Reading an Antibody Interface on a Hyphomicrobiales RNA-Binding Protein

The target is an RNA-binding protein from Hyphomicrobiales; the sequence shown may be only one domain of it.

Target sequence: MARQRERTDPPEPASPARQRIDLFIWHARFLRSRSAAADLVRKGHVRVNALRVTQPGHSLKTGDVLTLALPGRTWIVRVEAFSERRGPAEAGLALYTRLDAAMDATSA

The binder is an antibody Fv, a heavy and a light variable domain.

Starting design: VH: QVQLQQPGAELVKPGASVKVSCKASGYTPSLPAFYWVKQRPGQGLEWIGRIATEFGVANYNQKFKGKATLTVDKSSSTAYMQLSSLTSEDSAVYYCAIQLDLDSSYLEYWGQGTSVTVSS VL: DIVMTQSQKFMSTSVGDRVSVTCKASQNVLNALAWYQQKPGQSPKALIYSASNRASGVPDRFTGSGSGTDFTLTISNVQSEDLAEYFCQQLFSITGTFGAGTKLELK

Here is the predicted structure of the unmutated complex.
């Protein structure tokens, strides 16, 4: 029999505390496959807190600022959360804040 | 017309805890995050933490780790901040605020604030 | 933490004047900068987001400018209702730090 908890709701986060950078890039829907995300990292197209990262297993935390040199454009995003799987598009948008969105409007 | 409802005042004793609520209404179903801000007279605005409603993920100003605990009840659109081990330094107005558009850098809607007074 | 410095704690002005409130970040925050107005006894009200965009319902006499580390809120044609305290906030980092505030006083 499962133990009952008090009705005062303690925090029950579903999000991992940390996540591999290749998984995050894939879960956030920046790229369509995990292997493409790992390749982006290996090729030196990703910076974490302004420092280039080439290991696809690099461990991210919330608050990290990523620079992603994606095909066609560069994105600067802040990590907001991690999901346990690649979900629908709306769930991917919840994982980051785009820090350069206003600059993108002027460059278009 | 997002509205954030907070209790106006909480009077508490040193060493106790208080749980401040922030009920949101009128927001869209996408991605609100609740932010909590402390304001003491003469010290300005101080960010405490945020909780992302979708995943219940809380992030804290390091200064408030161990002092503040953030939770959210999705079904009632209500965020909670619990302050523990209260001292006179915790007497302040506490605001909740919401950023609806994650790509716009501001806290668009603010509650009226809860005045927490810690007195013996 | 990113330190946000508002070097002027108080500013005195007259109705009709133009005043500029400055805010400096300790590191590059791109344009992830907001300005808030707080009148006595009230909660903060958003004025400017993303450094230069006016929030809804904010009069066009309020303008934000700057990027990177140096930001300015300019109030043209100051009105008596503009008596308030003004805060900048960076939202580049998740710890969203505020400046200490600048109180605008009318003569």
């Amino acid at each position: 029999m499962a133990r009952q908890r008090e009705r005062t709701d303690p925090p029950e986060p579903a999000s991992p505390a940390r996540q591999r950078i290749d998984l995050f890039i894939w879960h956030a829907r920046f790229l369509r496959s995990r292997s493409a995300a790992a390749d982006l990292v290996r090729k030196g197209h990703v910076r974490v807190n302004a420092l280039r990262v080439t290991q696809p297993g690099h461990s991210l935390k919330t608050g990290d600022v990523l620079t992603l040199a994606l095909p066609g454009r560069t994105w600067i995003v802040r990590v907001e959360a991690f999901s346990e799987r690649r979900g629908p598009a709306e769930a991917g948008l919840a994982l980051y804040t785009r820090l350069d969105a206003a600059m993108d409007a002027t460059s278009a | 017309q997002v509205q954030l409802q907070q209790p106006g005042a909480e009077l508490v004793k040193p060493g106790a805890s208080v749980k401040v609520s922030c009920k949101a209404s009128g927001y869209t179903p996408s991605l609100p995050a609740f932010y909590w801000v402390k304001q003491r007279p003469g010290q300005g605005l101080e960010w405490i933490g945020r909780i992302a409603t979708e995943f219940g993920v809380a992030n804290y100003n390091q200064k408030f780790k161990g002092k503040a605990t953030l939770t959210v009840d999705k079904s009632s659109s209500t965020a909670y901040m619990q302050l523990s081990s209260l001292t006179s330094e915790d007497s302040a107005v506490y605001y909740c605020a919401i950023q609806l558009d994650l790509d716009s850098s501001y806290l668009e809607y603010w509650g009226q604030g809860t005045s927490v007074t810690v007195s013996s | 933490d990113i330190v946000m410095t508002q070097s002027q704690k108080f500013m005195s002005t007259s109705v009709g004047d133009r005043v500029s409130v400055t805010c400096k970040a300790s590191q590059n925050v791109l344009n992830a900068l907001a300005w808030y107005q707080q009148k006595p006894g009230q909660s903060p009200k958003a004025l400017i987001y993303s450094a230069s965009n006016r929030a809804s319902g904010v009069p066009d006499r309020f303008t934000g400018s700057g990027s990177g580390t140096d930001f300015t809120l300019t109030i043209s044609n100051v009105q008596s209702e503009d008596l308030a305290e003004y805060f900048c906030q960076q939202l580049f980092s998740i710890t969203g730090t505020f400046g200490a505030g600048t109180k605008l006083e009318l003569k």

Nothing here has been made or tested in a laboratory: structures and binding effects alike are computed predictions. Residues are numbered sequentially along each chain, not by an antibody scheme.

The modelled site combines helical residues of the target (Glu90 to Leu95, Leu99 to Met103) with strand residues (Gly63, Val65, Ile76, Arg78, Val79, Tyr96 to Arg98) and nearby loops. Much of it is nonpolar, with charge at Glu80, Glu90, Arg78 and Arg98. In the starting design, heavy Leu31 rests on target Leu93 and Ala94, while heavy Phe55 covers Ala81, Ser83 and Leu95. Heavy Arg50 forms a salt bridge with Glu80 but also lies near the like-charged Arg78. Light Phe92 fills a space beside Val65 and Leu99, and its backbone hydrogen-bonds to Arg78.

Each design below is compared with the working design, meaning the best one so far. Try answering each question before reading on.

1. Verdict on heavy R50V together with light F92W? Prediction: Detrimental, by a wide margin, so the starting design remains the working design. Heavy Arg50, in CDR-H2, gives up its salt bridge with target Glu80, since valine carries no charge. Light Phe92, in CDR-L3, packs against Val65 and Leu99, and tryptophan is considerably bulkier. The variant's complex cannot be modelled reliably, so its new contacts are unknown, and the two replacements cannot be judged separately.

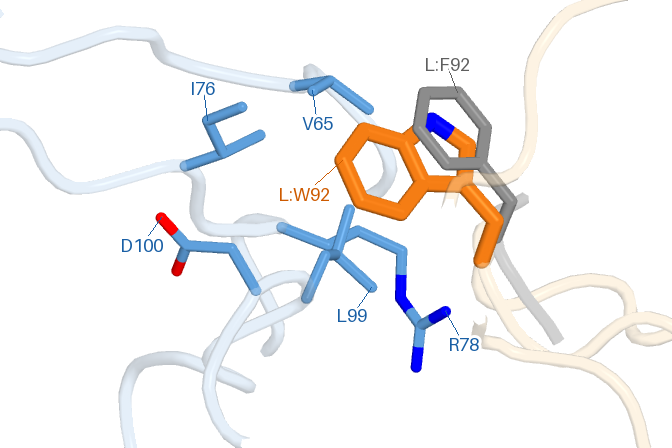
Light F92W laid onto the earlier pose near target Val65, Ile76, Arg78, Leu99 and Asp100, with the old side chain gray, the new one orange and the target's residues blue. Throughout, dashed lines are the polar contacts of just the one model drawn; the discussion ignores those that don't recur across predictions.

2. Would heavy S105F with light N31S disrupt binding to the target? Prediction: No, it enhances binding, and both replacements enter the working design. Heavy Ser105, in CDR-H3, has no lasting contact with the target; Phe105 packs against Thr97 and Leu99. Light Asn31, in CDR-L1, only grazes Leu99, Ala102 and Met103, and Ser31 keeps just a light touch on Ala102. The added aromatic surface probably suits this nonpolar area, although the whole pose shifts and heavy Phe55 loses Leu95.

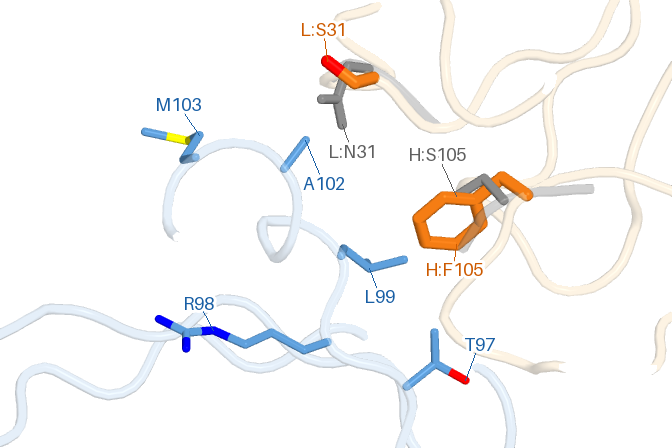
Heavy S105F and light N31S, with target Thr97, Arg98, Leu99, Ala102 and Met103.

3. Is the interaction with the target likely to be reinforced by heavy F55Y and heavy D103N? Prediction: Yes, likely reinforced, and both are carried forward. In CDR-H2, Phe55 packs on target Ser15 and Ala81; Tyr55 keeps those contacts and adds Leu95. In CDR-H3, Asp103 brushes Thr97 and Arg98, whereas Asn103 brushes only Arg98. The recovered Leu95 contact may help, but the pair is tested together, so neither replacement earns the credit alone.

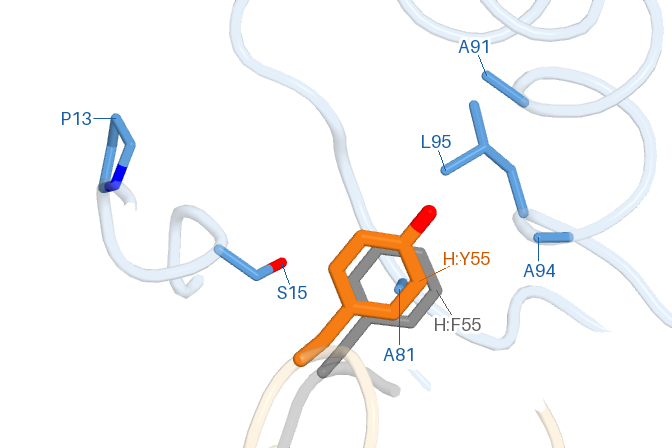
Heavy F55Y, with target Pro13, Ser15, Ala81, Ala91, Ala94 and Leu95.

4. When you have a moment, consider how the variant with heavy Y55F, heavy V57I and light F92L compares with the working design in affinity for the target. Prediction: It falls far short, and the working design stands. Heavy Phe55 trades Ser15 for Ser83 while keeping Ala81 and Leu95. Heavy Ile57, also in CDR-H2, leaves Thr62 for Ser15 and Ala81. Light Leu92 keeps its backbone hydrogen bond to Arg78 and its packing on Leu99 but loses Val65. That lost packing may contribute, since leucine lacks phenylalanine's aromatic ring; the trio does not show how much.

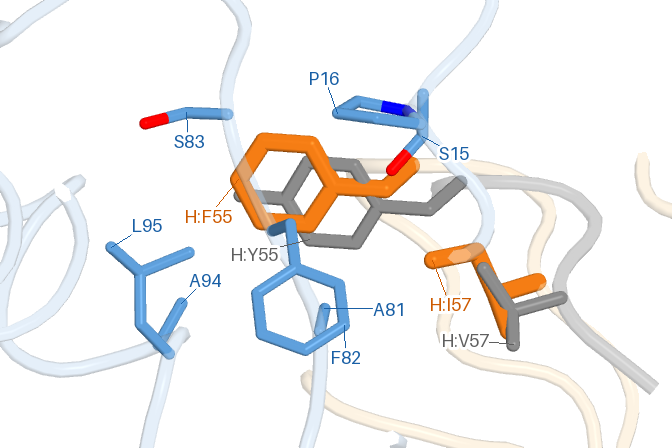
Heavy Y55F and heavy V57I, with target Ser15, Pro16, Ala81, Phe82, Ser83, Ala94 and Leu95.

5. Tell me whether heavy N59G leaves the binder holding the target better or worse than the working design. Prediction: Worse, and the replacement is dropped. Asn59, in CDR-H2, hydrogen-bonds to target Thr62. Glycine has no side chain to do the same, and no lasting contact replaces it. Losing that polar contact is the likely reason, because this is the only replacement made, even though heavy Phe105 gains packing on Ala102.

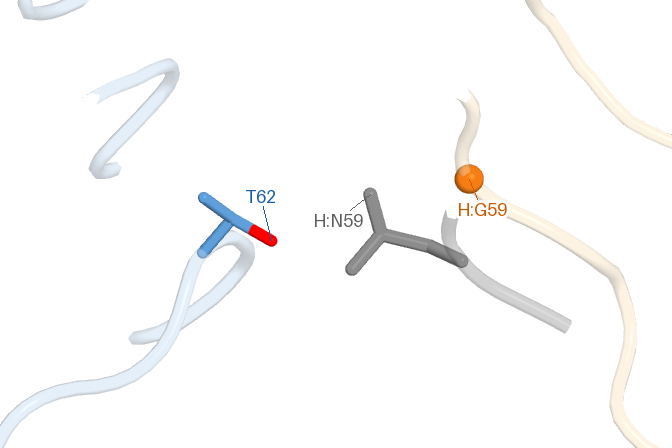
Heavy N59G, with target Thr62.

6. Verdict on heavy N103Y with heavy F105W? Prediction: Detrimental, strongly so, and neither is kept. Both residues sit in CDR-H3. Asn103 lightly touches target Arg98, while Phe105 packs on Thr97 and Leu99. Each newcomer is larger, and this part of the interface may not have room for both. That stays tentative, because the model gives no dependable placement for the variant and the two changes are not separated.

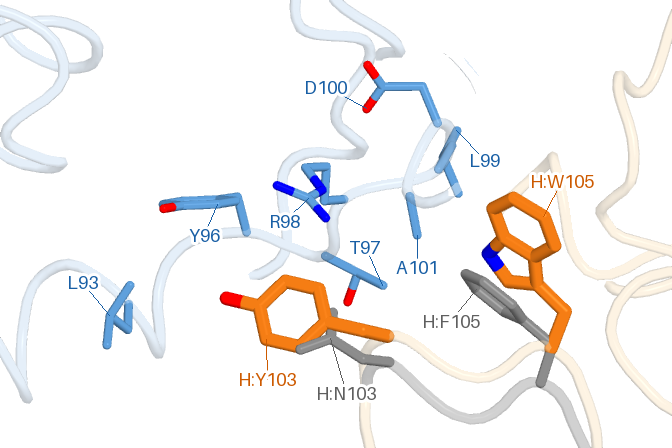
Heavy F105W and heavy N103Y, with target Leu93, Tyr96, Thr97, Arg98, Leu99, Asp100 and Ala101.

7. Would heavy Y55F, heavy L102I and light S31N together disrupt binding to the target? Prediction: Yes, binding is disrupted, and the working design is unchanged. Heavy Phe55 gives up target Ser15 but gains Ala94, keeping Ala81 and Leu95. Heavy Ile102, in CDR-H3, still only skims the surface, now reaching Leu93 as well as Tyr96 and Thr97. Light Asn31 packs more firmly on Ala102 than Ser31 does. Light Leu30 loses Asp100, but the contacts offer no clear explanation for the decline.

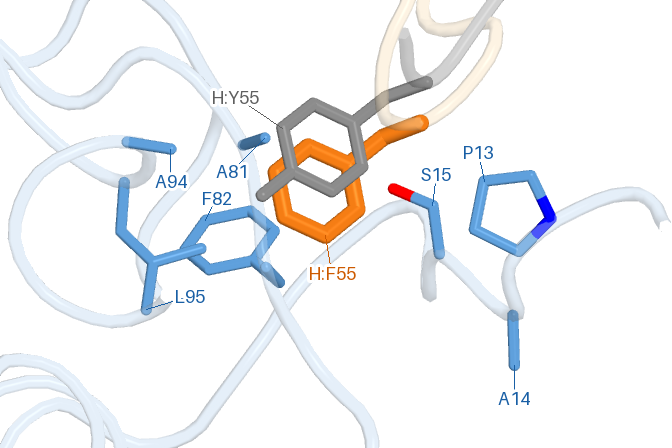
Heavy Y55F, with target Pro13, Ala14, Ser15, Ala81, Phe82, Ala94 and Leu95.

8. Is the interaction with the target likely to be reinforced by heavy E54Y? Prediction: Yes, likely reinforced, and Tyr54 joins the working design. Glu54, in CDR-H2, has no lasting contact with the target, whereas Tyr54 packs on Glu90, Ala91 and Ala94. An uncharged aromatic side chain plausibly suits this alanine-bearing helix better than an acid close to Glu90. Elsewhere, heavy Leu31 gains Leu93 and heavy Leu102 gains Glu80. This is a single replacement, so the predicted gain belongs to it.

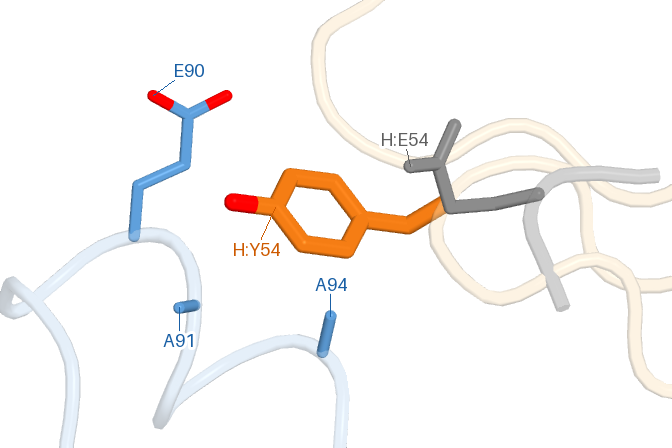
Heavy E54Y, with target Glu90, Ala91 and Ala94.

9. When you have a moment, consider how the variant with heavy R50H, heavy Y55F and light T95S compares with the working design in affinity for the target. Prediction: It outperforms the working design and replaces it. Heavy His50 loses the salt bridge with Glu80, keeping only a faint touch, but also removes arginine's firm positive charge from beside Arg78. Heavy Phe55 gives up a hydrogen bond to the backbone of Ala91 yet packs on Ala91, Ala81, Ser83, Ala94 and Leu95. Light residue 95, in CDR-L3, has no lasting contact either way. Easing the like-charge repulsion may help, but the credit remains shared.

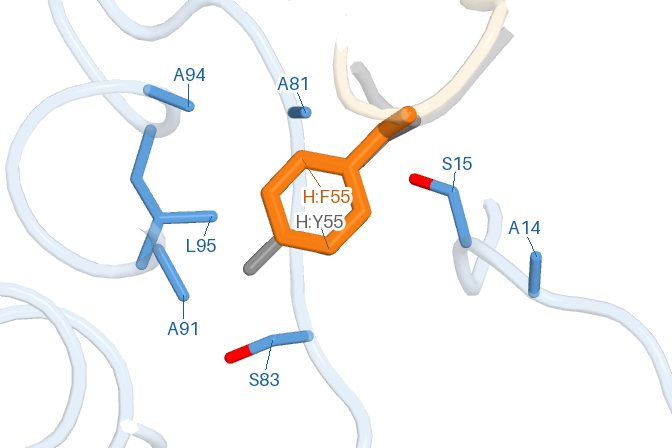
Heavy Y55F, with target Ala14, Ser15, Ala81, Ser83, Ala91, Ala94 and Leu95.

10. Tell me whether heavy Y54I, heavy V57N and light S93K leave the binder holding the target better or worse than the working design. Prediction: Much worse, and none is adopted. Heavy Ile54 retains target Ala94 but loses Glu90 and Ala91. Heavy Asn57 exchanges packing on Ala81 for a hydrogen bond to the backbone of Glu80. Light Ser93, in CDR-L3, hydrogen-bonds to Arg78 through its backbone; Lys93 only grazes Arg78 and Asn49. Placing lysine beside arginine probably adds repulsion, though its share of the loss is unknown.

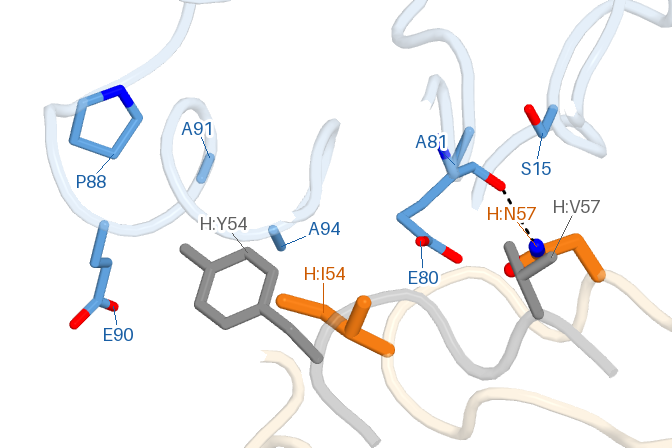
Heavy Y54I and heavy V57N, with target Ser15, Glu80, Ala81, Pro88, Glu90, Ala91 and Ala94.

11. Verdict on light F92I? Prediction: Detrimental, and Phe92 stays. Ile92 keeps the backbone hydrogen bond to target Arg78 and the packing on Leu99, but loses Val65. Light Leu30 and Ser31 also give up contacts, with Leu99 and with Ala102 and Met103 respectively. As the only replacement, this suggests that a nonpolar side chain is not enough here: the larger, aromatic one probably fills the space better.

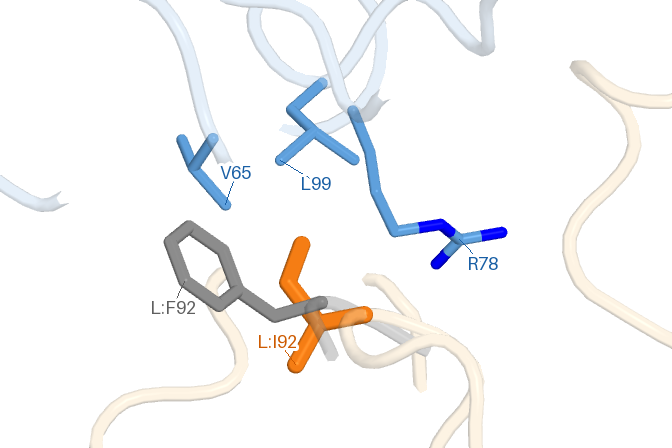
Light F92I, with target Val65, Arg78 and Leu99.

12. Would heavy N103Q with light L30F disrupt binding to the target? Prediction: Yes, binding is badly disrupted, and both are set aside. The side chain of heavy Asn103 hydrogen-bonds to the backbone of target Arg98; Gln103 packs on Arg98 without that bond. In CDR-L1, light Leu30 packs on Ile76, Leu99 and Met103, while Phe30 keeps Met103, adds Ala102 and loses the other two. The longer Gln and bulkier Phe may both fit poorly, but their effects cannot be separated.

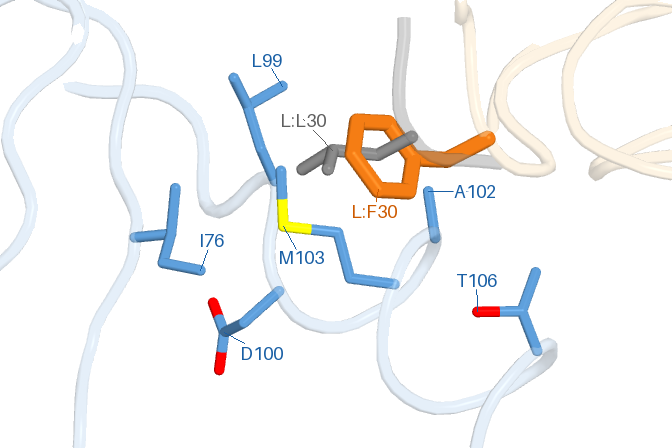
Light L30F, with target Ile76, Leu99, Asp100, Ala102, Met103 and Thr106.

13. Is the interaction with the target likely to be reinforced by light S31D and light S93D? Prediction: No, it is likely to be severely undermined, and the serines remain. Ser31 packs on target Ala102 and Met103, whereas Asp31 merely brushes Leu99 and Ala102. Asp93 preserves the backbone hydrogen bond to Arg78. A charged group at position 31 probably suits those nonpolar neighbours badly. An acid near Arg78 might be expected to help, so simple charge pairing does not account for the result.

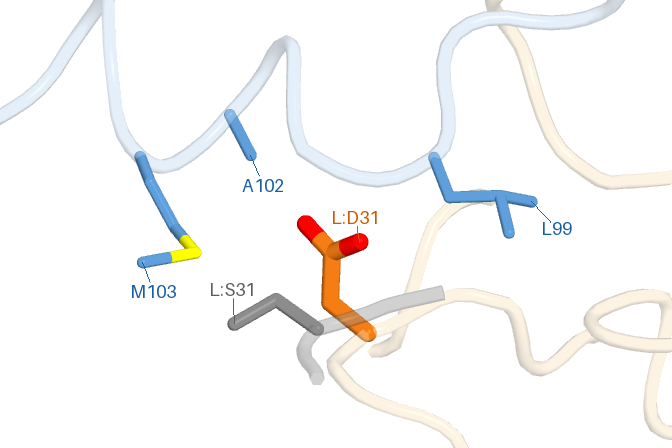
Light S31D, with target Leu99, Ala102 and Met103.

14. When you have a moment, consider how the variant with heavy F105Q, light N53S and light F92T compares with the working design in affinity for the target. Prediction: It falls far short, and nothing carries over. Heavy Phe105 packs on Thr97, Leu99, Ala101 and Ala102; Gln105 keeps only Leu99, plus a hydrogen bond to the backbone of Arg98. Light Asn53, in CDR-L2, loses its hydrogen bond and packing with Ser107 on becoming serine. Light Thr92 drops the backbone bond to Arg78 and only skims Val65, Arg78 and Leu99. Swapping two aromatic side chains for smaller polar ones likely costs nonpolar packing, though the trio hides each share.

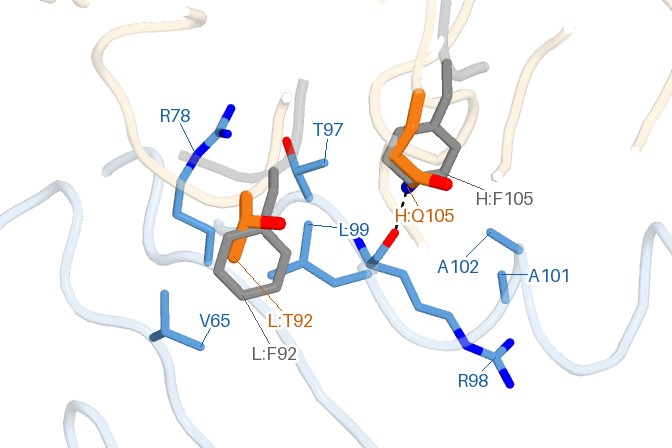
Heavy F105Q and light F92T, with target Val65, Arg78, Thr97, Arg98, Leu99, Ala101 and Ala102.

15. Tell me whether heavy N59Y leaves the binder holding the target better or worse than the working design. Prediction: Neither; binding looks about equal, and the working design keeps Asn59. In this design, Asn59 barely reaches target Thr62. Tyr59 packs on Thr62 and hydrogen-bonds to the backbone of Glu80, but heavy Val57 loses Ala81 and light Asn53 moves from Ser107 to Ala105. The gains and losses may roughly cancel.

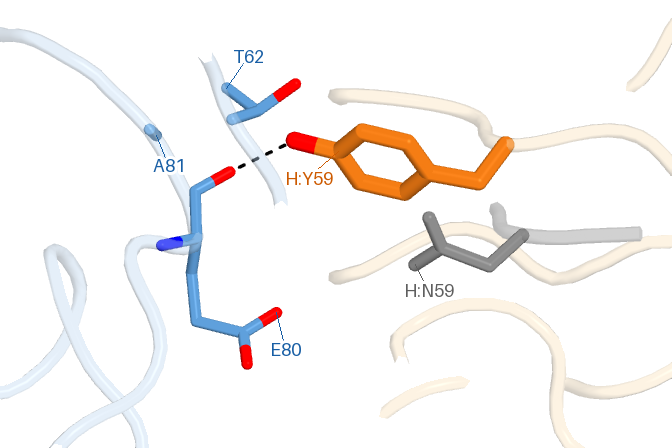
Heavy N59Y, with target Thr62, Glu80 and Ala81.

16. Verdict on light F92Q? Prediction: Detrimental, by a wide margin, and Phe92 is retained. Gln92 still hydrogen-bonds to target Arg78 through its backbone and packs on Leu99, but Val65 is lost. Contacts from heavy Phe105 to Ala101, light Leu30 to Met103 and light Asn53 to Ser107 disappear too. With only this position changed, the likely problem is a polar side chain where a nonpolar aromatic one is favored; the surviving backbone bond does not rescue it.

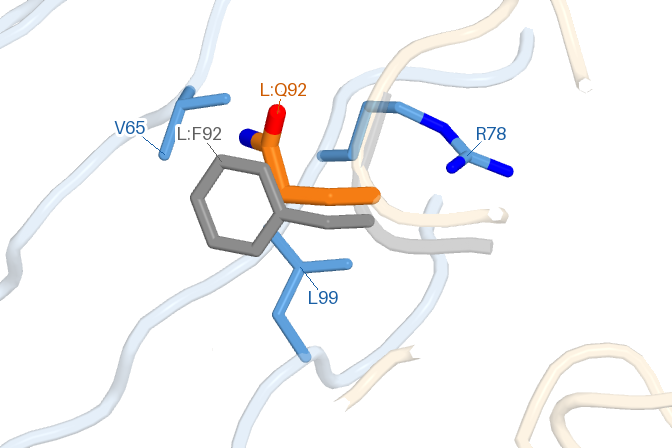
Light F92Q, with target Val65, Arg78 and Leu99.

17. Would light L30M disrupt binding to the target? Prediction: No, binding looks undisturbed, though with no gain the working design keeps Leu30. Met30 holds on to target Ile76, Leu99 and Met103 and adds Asp100, while light Asn53 loses its packing on Ser107. Leucine and methionine are both nonpolar and similar in size, which probably explains why they are nearly interchangeable here.

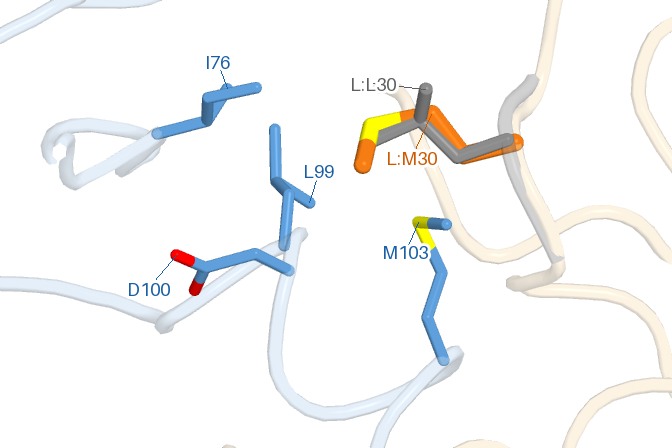
Light L30M, with target Ile76, Leu99, Asp100 and Met103.

18. Is the interaction with the target likely to be reinforced by heavy F55I, light L30M and light A32V? Prediction: No, likely undermined, and the working design stands. Heavy Phe55 packs on five target residues, Ala81, Ser83, Ala91, Ala94 and Leu95; Ile55 keeps only Ala81. Light Met30 holds Ile76 and Leu99 but not Met103, and light Val32, in CDR-L1, only grazes Leu99 and Ala102. Losing the broad aromatic surface at heavy 55 is a likely contributor, not a proven sole cause.

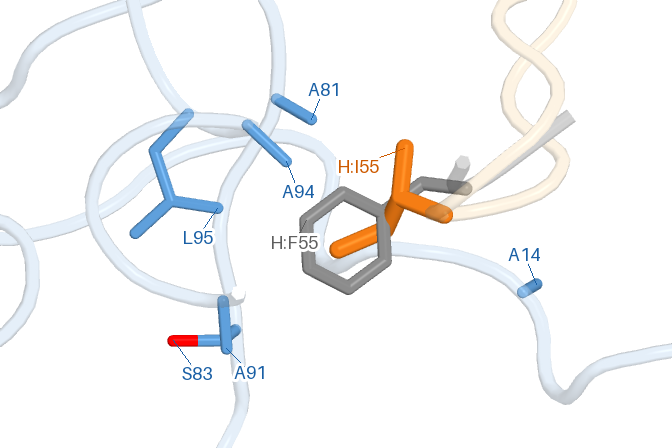
Heavy F55I, with target Ala14, Ala81, Ser83, Ala91, Ala94 and Leu95.

The best design overall is the one reached in paragraph 9. Relative to the start it carries heavy R50H, E54Y, D103N and S105F, and light N31S and T95S; heavy 55 is phenylalanine again. It is predicted to bind far better than the starting design.

Final design: VH: QVQLQQPGAELVKPGASVKVSCKASGYTPSLPAFYWVKQRPGQGLEWIGHIATYFGVANYNQKFKGKATLTVDKSSSTAYMQLSSLTSEDSAVYYCAIQLDLNSFYLEYWGQGTSVTVSS VL: DIVMTQSQKFMSTSVGDRVSVTCKASQNVLSALAWYQQKPGQSPKALIYSASNRASGVPDRFTGSGSGTDFTLTISNVQSEDLAEYFCQQLFSISGTFGAGTKLELK

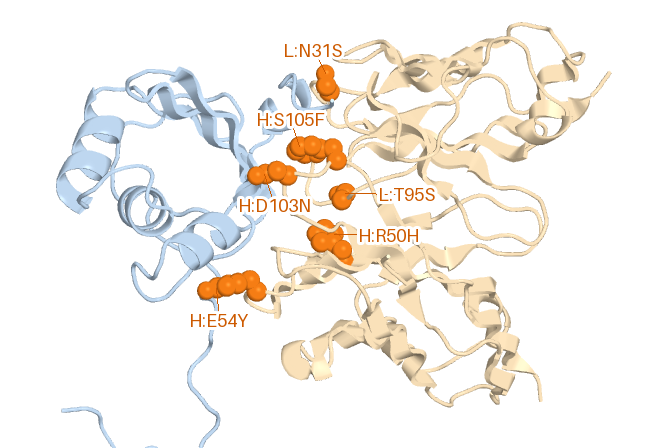
The whole final complex, target pale blue and binder pale orange, with the side chains that differ from the start as orange spheres.

What this target wants from a binder

The predictions favor broad nonpolar contact, anchored by a few well-placed polar ones. The clearest position is light 92. Phenylalanine is favored there, beside target Val65 and Leu99; isoleucine and glutamine each lose ground on their own, and tryptophan, leucine and threonine appear only in losing combinations. The backbone hydrogen bond to Arg78 is not enough by itself.

On the heavy chain, tyrosine at 54 is favored against Glu90, Ala91 and Ala94, and isoleucine there belongs to a losing combination. Position 55 favors an aromatic side chain over Ala81 and Leu95, but the choice between phenylalanine and tyrosine is unsettled, because every test of it came with other changes. Phenylalanine at 105 suits the patch from Thr97 to Ala102; tryptophan and glutamine fare poorly there, though always in company. Asparagine at 103 can bond to the backbone of Arg98, and its larger substitutes also appear only in losing combinations. At 59, asparagine and tyrosine look equivalent, while glycine is worse.

On the light chain, position 30 favors leucine or methionine near Ile76 and Leu99. A small, uncharged serine at 31 is a reasonable choice beside Ala102 and Met103, and serine at 93 is safer than lysine or aspartate, but the evidence for both is shared with other changes. Histidine at heavy 50 is promising on the same shared terms.

What to avoid, on these predictions, is trimming the aromatic contacts, putting polar side chains into nonpolar spaces, or assuming that one new hydrogen bond will repay lost packing.